Nanobody designs against a STAS/SEC14 domain-containing protein from Archangiaceae

Target sequence: MTIQREWKFGTHTAHFEQPDILWVKIHGETTLQDAIALSELYGELGNKHPYFVVTDLTDATSVETEAREHVSKSINPGWFLGSVYIGAGFVQKAVAKSLAFVHAMTGKLTFDMHFVATEPEARELIARERAQLSTRVA

Starting nanobody, numbered sequentially along the chain: QVQLVESGGGLVQPGRSLRLSCAASGYTVSISAMAWYRQAPGKQRELVASIITASDTEYADSVKGRFTISRDNGKNTVYLQMNSLKPEDTAVYYCNVLLYDYWGQGTQVTVSS

In silico complex, binder last:
Amino acid sequence: MTIQREWKFGTHTAHFEQPDILWVKIHGETTLQDAIALSELYGELGNKHPYFVVTDLTDATSVETEAREHVSKSINPGWFLGSVYIGAGFVQKAVAKSLAFVHAMTGKLTFDMHFVATEPEARELIARERAQLSTRVA
Amino acid sequence: QVQLVESGGGLVQPGRSLRLSCAASGYTVSISAMAWYRQAPGKQRELVASIITASDTEYADSVKGRFTISRDNGKNTVYLQMNSLKPEDTAVYYCNVLLYDYWGQGTQVTVSS
């Protein structure tokens, strides 16, 4: 039996798909309060087991300065097996890559960041990443 | 205190080139993404280019192939090489530290015959 968990924070939602995918849907602006809630969720899940995070930015608009600063300081790269963005525009891609670079400079970053247009593409990419992880262990 | 000072703007004819410079103090340009934005009269400010490393750059579609962002870490300076300039490139150009929204005061670029 698969137990699904769902979360709402501001205008945004998330749900966890067993065994290891957190789906996040961003709608509208991300405030500092939203970033704090999301960072706490990431840590609650990631401190138990690492997972893939898929962030759908199709309906995203803006991110408050304080929210960007909070995410930059609070994300632990060890929480993630990989990060996939759906529908990231030019600005969102630049921001996401900048965050990953800052974390790489402060420690050993071990996950890849990916940009796709659709959910099926995200699933295909995760399947390839899982296969690669299995062959490295073997 | 973070300061970003843009220079190199001016009036040029279409098809010509300009090189913008952004000298930073109080911030090290190599530790996060640096960016150039522009704002044309009556328009919203738009991202033009960003750089994380020499090989990790992004460009708006409207400038791709014509503009090149670069940086000299020894001089703590970011550049925007603008080739094949068009009248629609006319704007105030701003240097920015992307994650923290630190901004320069801007430099005017005017492309007109």
């Amino acid at each position: 039996m698969t137990i699904q968990r769902e979360w709402k924070f501001g205008t945004h939602t998330a749900h966890f798909e067993q065994p290891d995918i957190l789906w996040v849907k961003i709608h509208g602006e991300t405030t500092l309060q939203d970033a704090i809630a999301l960072s706490e969720l990431y840590g609650e899940l990631g401190n138990k087991h690492p997972y893939f995070v898929v962030t759908d930015l199709t309906d995203a608009t803006s991110v408050e300065t304080e929210a960007r600063e909070h995410v930059s300081k609070s994300i632990n790269p060890g929480w993630f097996l990989g990060s996939v963005y759906i529908g990231a525009g030019f600005v969102q891609k630049a921001v996401a890559k900048s965050l990953a670079f800052v974390h790489a400079m402060t420690g050993k970053l071990t996950f890849d960041m990916h940009f796709v247009a659709t959910e099926p593409e995200a699933r295909e990419l995760i399947a390839r990443e899982r296969a690669q992880l299995s062959t490295r262990v073997a | 205190q973070v300061q970003l000072v843009e220079s190199g703007g001016g009036l040029v004819q279409p098809g010509r080139s300009l090189r913008l410079s952004c000298a930073a103090s109080g911030y090290t340009v190599s530790i996060s993404a640096m960016a150039w934005y522009r704002q044309a009269p009556g328009k919203q400010r738009e991202l033009v280019a960003s750089i994380i490393t020499a090989s990790d750059t992004e460009y708006a579609d409207s400038v791709k192939g014509r503009f090149t962002i670069s940086r000299d870490n020894g001089k703590n300076t970011v550049y925007l090489q603008m080739n094949s300039l068009k009248p629609e490139d006319t704007a105030v150009y701003y240097c920015n530290v992307l994650l923290y929204d630190y901004w320069g005061q801007g430099t005017q670029v005017t492309v007109s015959s």

All structures here are computed, and every change in binding is a model's assessment of the predicted interface rather than a measurement.

The first design makes the change Ser50→Tyr in the binder's CDR2, where serine only grazes the target's Ala94. Predicted affinity goes up sharply, and this design becomes the parent sequence. Tyr50 packs against the target's Phe90 and Ala94, although the binder's Glu58 loses its packing on Phe90 and its Leu98 comes off Val95. The aromatic ring probably covers a hydrophobic stretch of helix that serine is too short to reach.

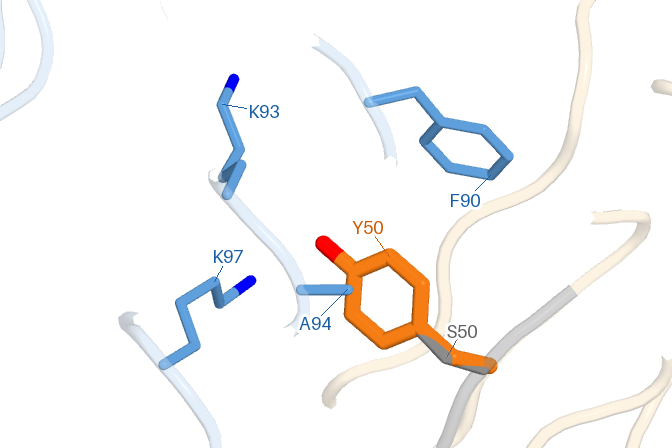
Ser50→Tyr beside target Phe90, Lys93, Ala94 and Lys97, with the old side chain in gray, the new one in orange and target residues in blue. Dashes in these pictures mark polar contacts in a single prediction; a bond that most other predictions lack is treated as absent in the text.

The next design carries Tyr100→His in CDR3, where the tyrosine rests on the target's Glu69. With histidine in place, the binder is predicted to bind about as well as before, so the parent sequence stays. His100 makes a hydrogen bond to Glu69 in place of the packing, apparently an even trade.

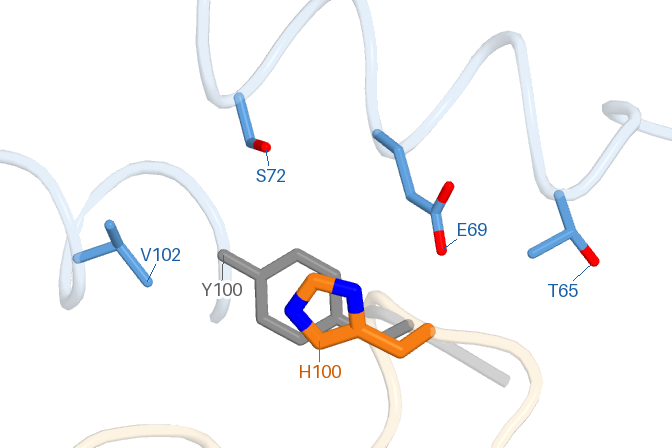
Tyr100→His with target Thr65, Glu69, Ser72 and Val102.

Ser32→Asp in CDR1, Asp56→Ser and Glu58→Tyr in CDR2, and Asp101→Asn in CDR3 come together. In the parent sequence, Ser32 lies loosely by the target's Ser98, Phe101 and Val102. Asp56 forms a salt bridge with target Lys97, Glu58 brushes Phe90 and Lys97, and Asp101 packs against and hydrogen bonds to Thr65. The combination greatly hinders predicted binding and is dropped. The model cannot place this binder reliably, so there are no new contacts to read. Removing the acidic groups near Lys97 is a plausible cost, but no single change can be blamed.

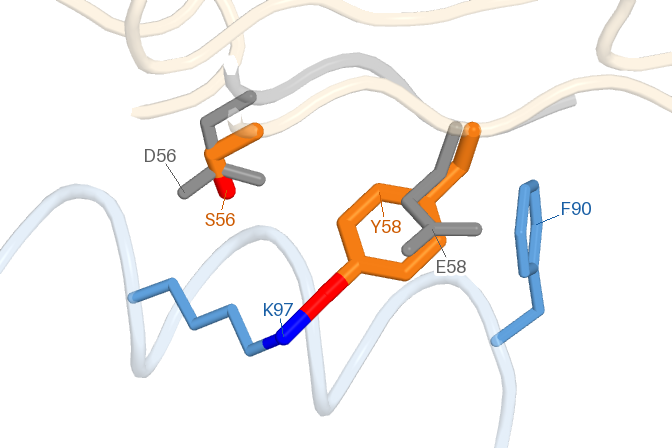
Glu58→Tyr and Asp56→Ser with target Phe90 and Lys97.

Another design combines Ile31→Ser and Ser32→Glu in CDR1 with Leu98→Ile and Leu99→Ile in CDR3. The old CDR1 residues make only light contact around the target's Phe101 and Val102. The binder's Leu98 packs on target Ala94 and hydrogen bonds through its backbone to Arg68, while its Leu99 packs on the target's Leu99 and Val102. These changes favor binding in the prediction, and all are carried into a new parent sequence. Ile98 keeps the backbone bond and packs on Ala94, Val95 and Ser98. Ile99 lies against target Ser98 and Leu99, and Ser31 and Glu32 remain peripheral. Isoleucine branches close to the backbone and may fit this helical surface more snugly, though the gain belongs to the set as a whole.

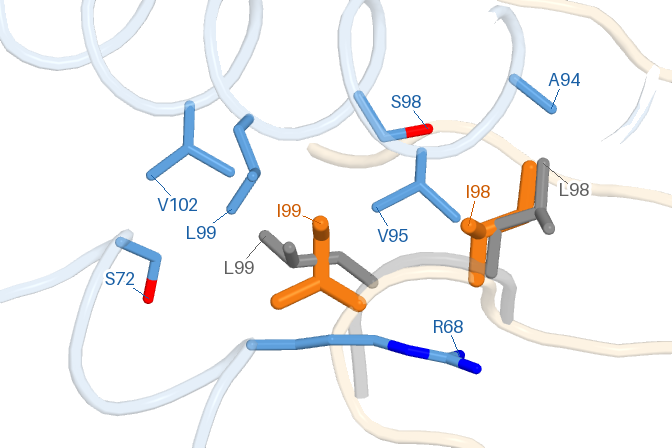
Leu99→Ile and Leu98→Ile with target Arg68, Ala94, Val95, Ser98, Leu99 and Val102.

Next come Ala33→Phe in CDR1, Ile52→Val in CDR2, and Ile99→Val and Asp101→Asn in CDR3. Ala33 sits against the target's Ser98, Ile52 against Lys97 and Phe101, Ile99 against Ser98 and Leu99, and Asp101 against Thr65. Predicted affinity falls steeply, and the parent sequence is kept. Phe33 spreads over Lys97, Ser98 and Phe101, and Val99 adds Val102. Val52 no longer reaches Lys97, and Asn101 keeps the hydrogen bond to Thr65 without the packing. The large ring at 33 may crowd the helix, or the lost packing may matter more. Either way, touching additional target residues does not ensure a better fit.

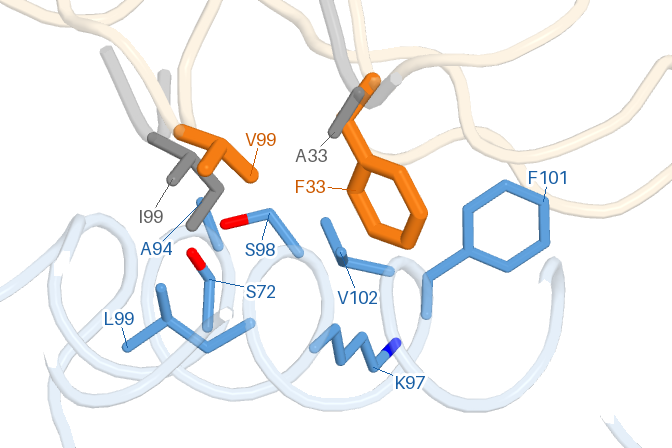
Ile99→Val and Ala33→Phe with target Lys97, Ser98, Leu99, Phe101 and Val102.

The following design has Ser30→Leu in CDR1, along with Glu58→Met, Ile98→Val and Tyr100→Arg. Ser30 is just within reach of the target's Phe101 and Met105, and Glu58 of Phe90. Ile98 covers Ala94, Val95 and Ser98, and Tyr100 packs on Glu69. With these changes the modelled binder binds less well, and none is kept. Met58 packs on Phe90, Val98 retains the isoleucine's contacts, and Leu30 stays marginal. Arg100 only skims Glu69 and Ser72, forming no salt bridge despite its charge, and the binder's Asp101 loses its hydrogen bond to Thr65. A loosening of this end of CDR3 could account for the decline.

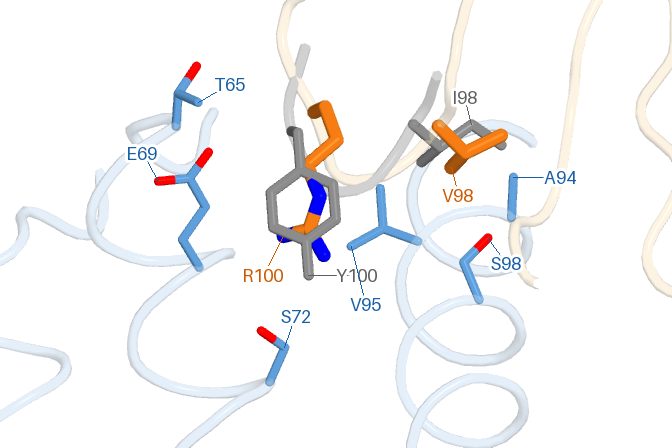
Ile98→Val and Tyr100→Arg with target Thr65, Glu69, Ala94, Val95 and Ser98.

Glu58→Met is then paired with Ile99→Leu. The glutamate has a glancing contact with the target's Phe90, and the isoleucine packs on target Ser98 and Leu99. For this binder the pair is predicted to hinder binding, so it is set aside. Met58 makes only faint contact with Phe90 and Lys97, while the new leucine keeps the isoleucine's partners and adds Val102. The contacts do not explain the loss. Both designs with Met58 give up a negative charge near target lysines, which may contribute, but neither tests that change alone.

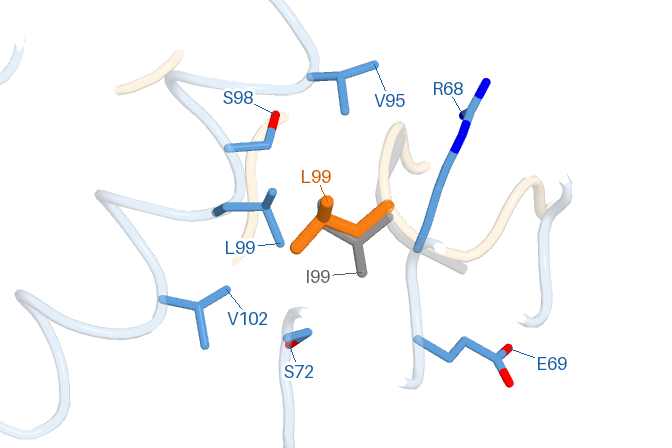
Ile99→Leu with target Arg68, Val95, Ser98, Leu99 and Val102.

Tyr50→Arg replaces the ring that, in the current parent sequence, packs on the target's Phe90, Ala94 and Lys97. This CDR2 change strongly disfavors binding in the model and is discarded. No dependable binding pose emerges. Arginine is long enough to reach the helix, but it would bring a positive charge to a hydrophobic patch flanked by the target's Lys93 and Lys97, probably a poor match on both counts.

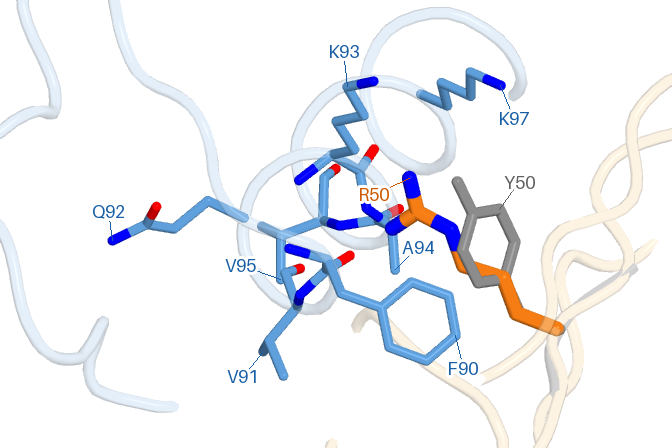
Tyr50→Arg, laid onto the parent sequence's pose, with target Phe90, Lys93, Ala94 and Lys97.

A further design combines Ala33→Leu, Tyr50→Ser, Ile52→Val and Glu58→Ile. The old residues line one target helix, with Ala33 on Ser98, Tyr50 on Phe90, Ala94 and Lys97, Ile52 on Lys97 and Phe101, and Glu58 at the edge of Phe90. Predicted affinity goes far down, and the parent sequence is unchanged. The placement of the binder is again too uncertain to interpret. Losing the tyrosine is a likely cause, given its earlier effect, though the other changes may add to it.

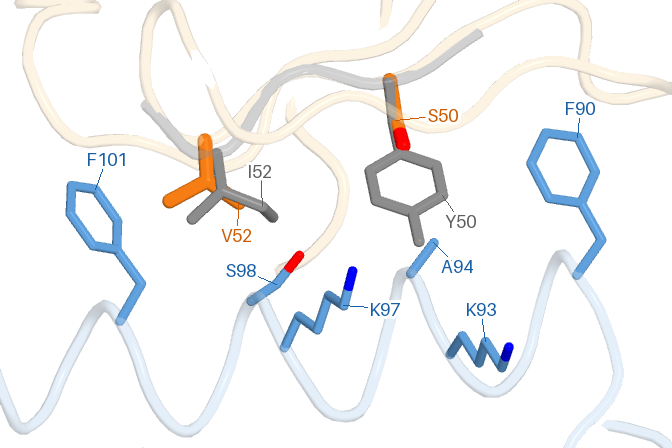
Ile52→Val and Tyr50→Ser, laid onto the parent sequence's pose, with target Phe90, Ala94, Lys97 and Phe101.

Tyr50→Ser is next made alone, removing the ring from the target's Phe90, Ala94 and Lys97. With serine restored, the binder is expected to bind much more weakly, so Tyr50 stays. Ser50 merely grazes Ala94, and the binder's Asp101 loses its hydrogen bond to Thr65 as well. The improvements made elsewhere evidently cannot stand in for the tyrosine, which may also steady the whole pose.

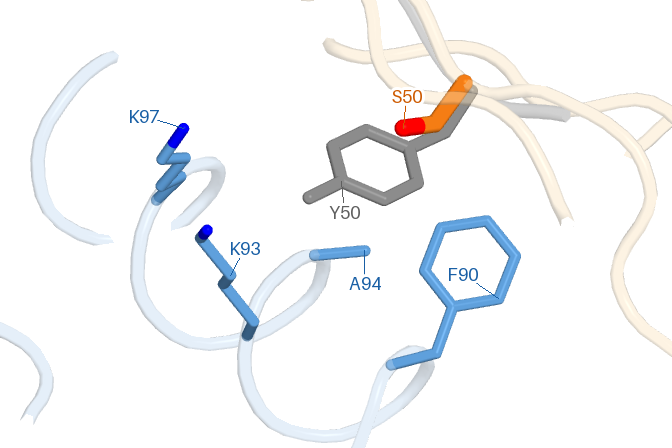
Tyr50→Ser with target Phe90, Lys93, Ala94 and Lys97.

Ser31→Gly removes a small CDR1 side chain that lightly touches the target's Phe101 and Met105. The change is essentially neutral for predicted binding and is not adopted. Gly31 has the same faint contacts, suggesting that the serine side chain contributes little at this rim of the interface.

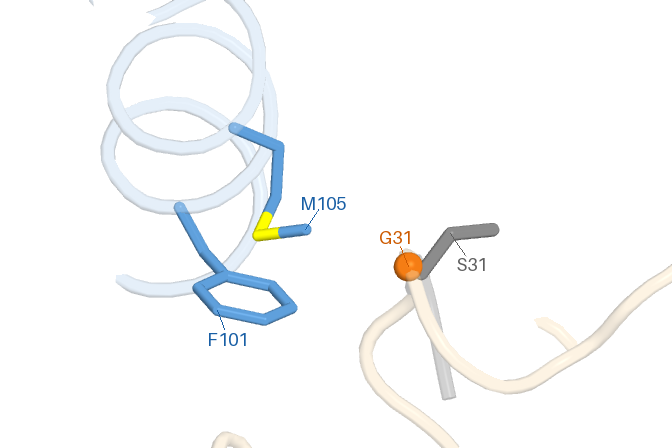
Ser31→Gly with target Phe101 and Met105.

Ile52→Leu and Ile98→Met are made together. Ile52 packs on the target's Lys97 and Phe101, and Ile98 on Ala94, Val95 and Ser98. The pair disfavors modelled binding, and both isoleucines are retained. Leu52 has the same partners as before. Met98 keeps the backbone bond to Arg68 but packs only on Ala94, much as Leu98 did before it was replaced. Isoleucine and valine both reach Val95 and Ser98, so branching near the backbone seems useful at 98, although Leu52 may share in the loss.

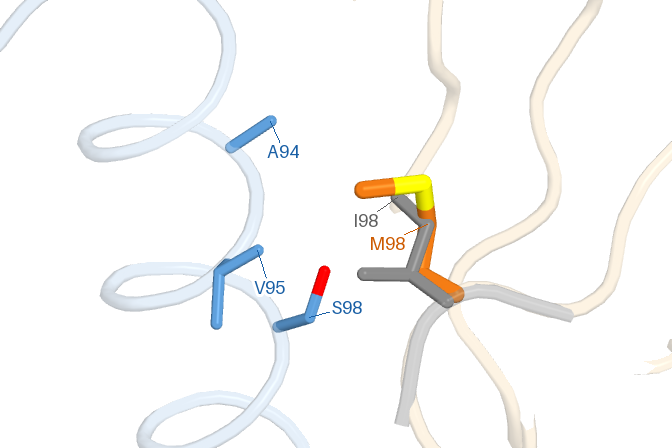
Ile98→Met with target Ala94, Val95 and Ser98.

The next design carries Ser30→Gly, Ser31→Asp, Glu58→Tyr and Asp101→Tyr. The serines lie at the fringe of the target's Phe101 and Met105, Glu58 brushes Phe90, and Asp101 is packed against and hydrogen bonded to Thr65. Predicted affinity drops heavily, and the design is abandoned. The model gives no trustworthy pose. A bulky tyrosine at 101 could disrupt the contact with Thr65, but Tyr58 also appeared in an earlier design that could not be placed, and the causes cannot be separated.

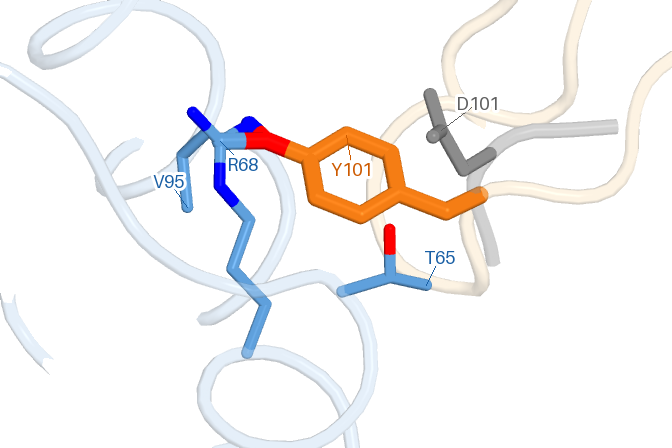
Asp101→Tyr with target Thr65, Arg68 and Val95.

Ile52→Gln puts a polar side chain where isoleucine packs on the target's Lys97 and Phe101. With glutamine here, the computed binding is far weaker, and the parent sequence stands. Gln52 still packs on both residues, so the list of contacts does not account for the result. Probably the amide is a poor substitute for hydrocarbon against the phenylalanine ring and the aliphatic stem of the lysine.

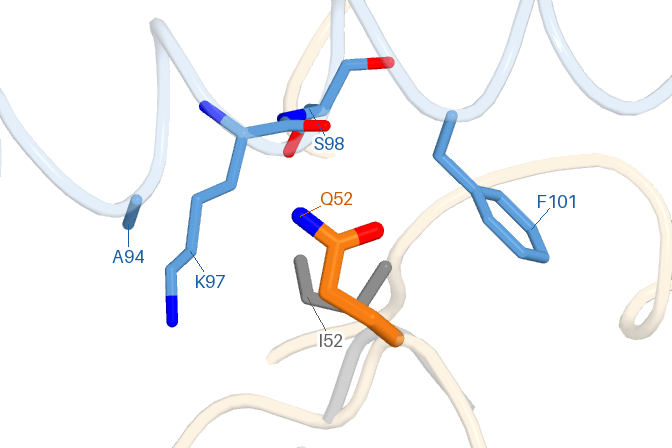
Ile52→Gln with target Ala94, Lys97, Ser98 and Phe101.

Ala33→Gly in CDR1 is paired with Tyr59→Gln in CDR2. The alanine packs on the target's Ser98, and the tyrosine is barely in contact with Phe90. For this binder the pair helps predicted binding, and it becomes the parent sequence. Gly33 makes a backbone hydrogen bond to Ser98, as Ala33 did in the starting design, while Gln59 remains marginal. Elsewhere on the binder, Glu32 gains a hydrogen bond to Ser98, Tyr50 gains one to Lys97, and Ile52 now packs on Ser98. Removing the methyl group may let the loops settle closer to the helix. That would fit the poor showing of designs with Phe33 or Leu33, though position 33 is never changed alone.

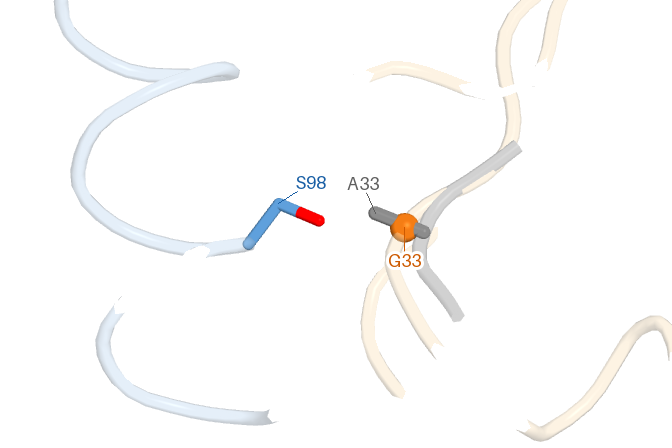
Ala33→Gly with target Ser98.

This design is the best overall, with a confidently modelled interface and far better predicted binding than the start. It carries Ile31→Ser, Ser32→Glu, Ala33→Gly, Ser50→Tyr, Tyr59→Gln, Leu98→Ile and Leu99→Ile.

Final sequence: QVQLVESGGGLVQPGRSLRLSCAASGYTVSSEGMAWYRQAPGKQRELVAYIITASDTEQADSVKGRFTISRDNGKNTVYLQMNSLKPEDTAVYYCNVIIYDYWGQGTQVTVSS

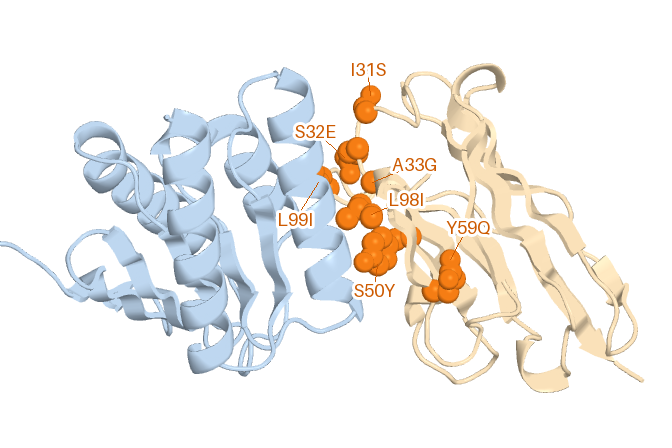
The whole final complex, with the target in pale blue, the binder in pale orange and the side chains that differ from the start as orange spheres.

The predictions favor a binder that lays hydrophobic side chains along the target helix from Phe90 to Phe101. The clearest preferences are tyrosine at binder position 50, over Phe90, Ala94 and Lys97, and isoleucine at 52, against Lys97, Ser98 and Phe101. The binder's Leu47 and Ala60 also pack on Phe90, and Thr53 on Phe101, though these are never varied. With less certainty, the predictions favor isoleucine at 98 and 99, covering the target from Ala94 to Leu99, and glycine at 33, close against Ser98.

Polar contacts complete the modelled interface. The binder's Asp56 and Glu58 form salt bridges with target Lys97 and Lys93, Glu32 hydrogen bonds to Ser98, Asp101 to Thr65, and the backbone of Ile98 to Arg68. Position 100 accepts tyrosine or histidine against Glu69, and position 31 accepts serine or glycine. The predictions argue most directly against serine or arginine at 50 and glutamine at 52. On the weaker evidence of combined changes, they also discourage bulk at 33, methionine at 98, and replacing the acidic residues at 56, 58 and 101.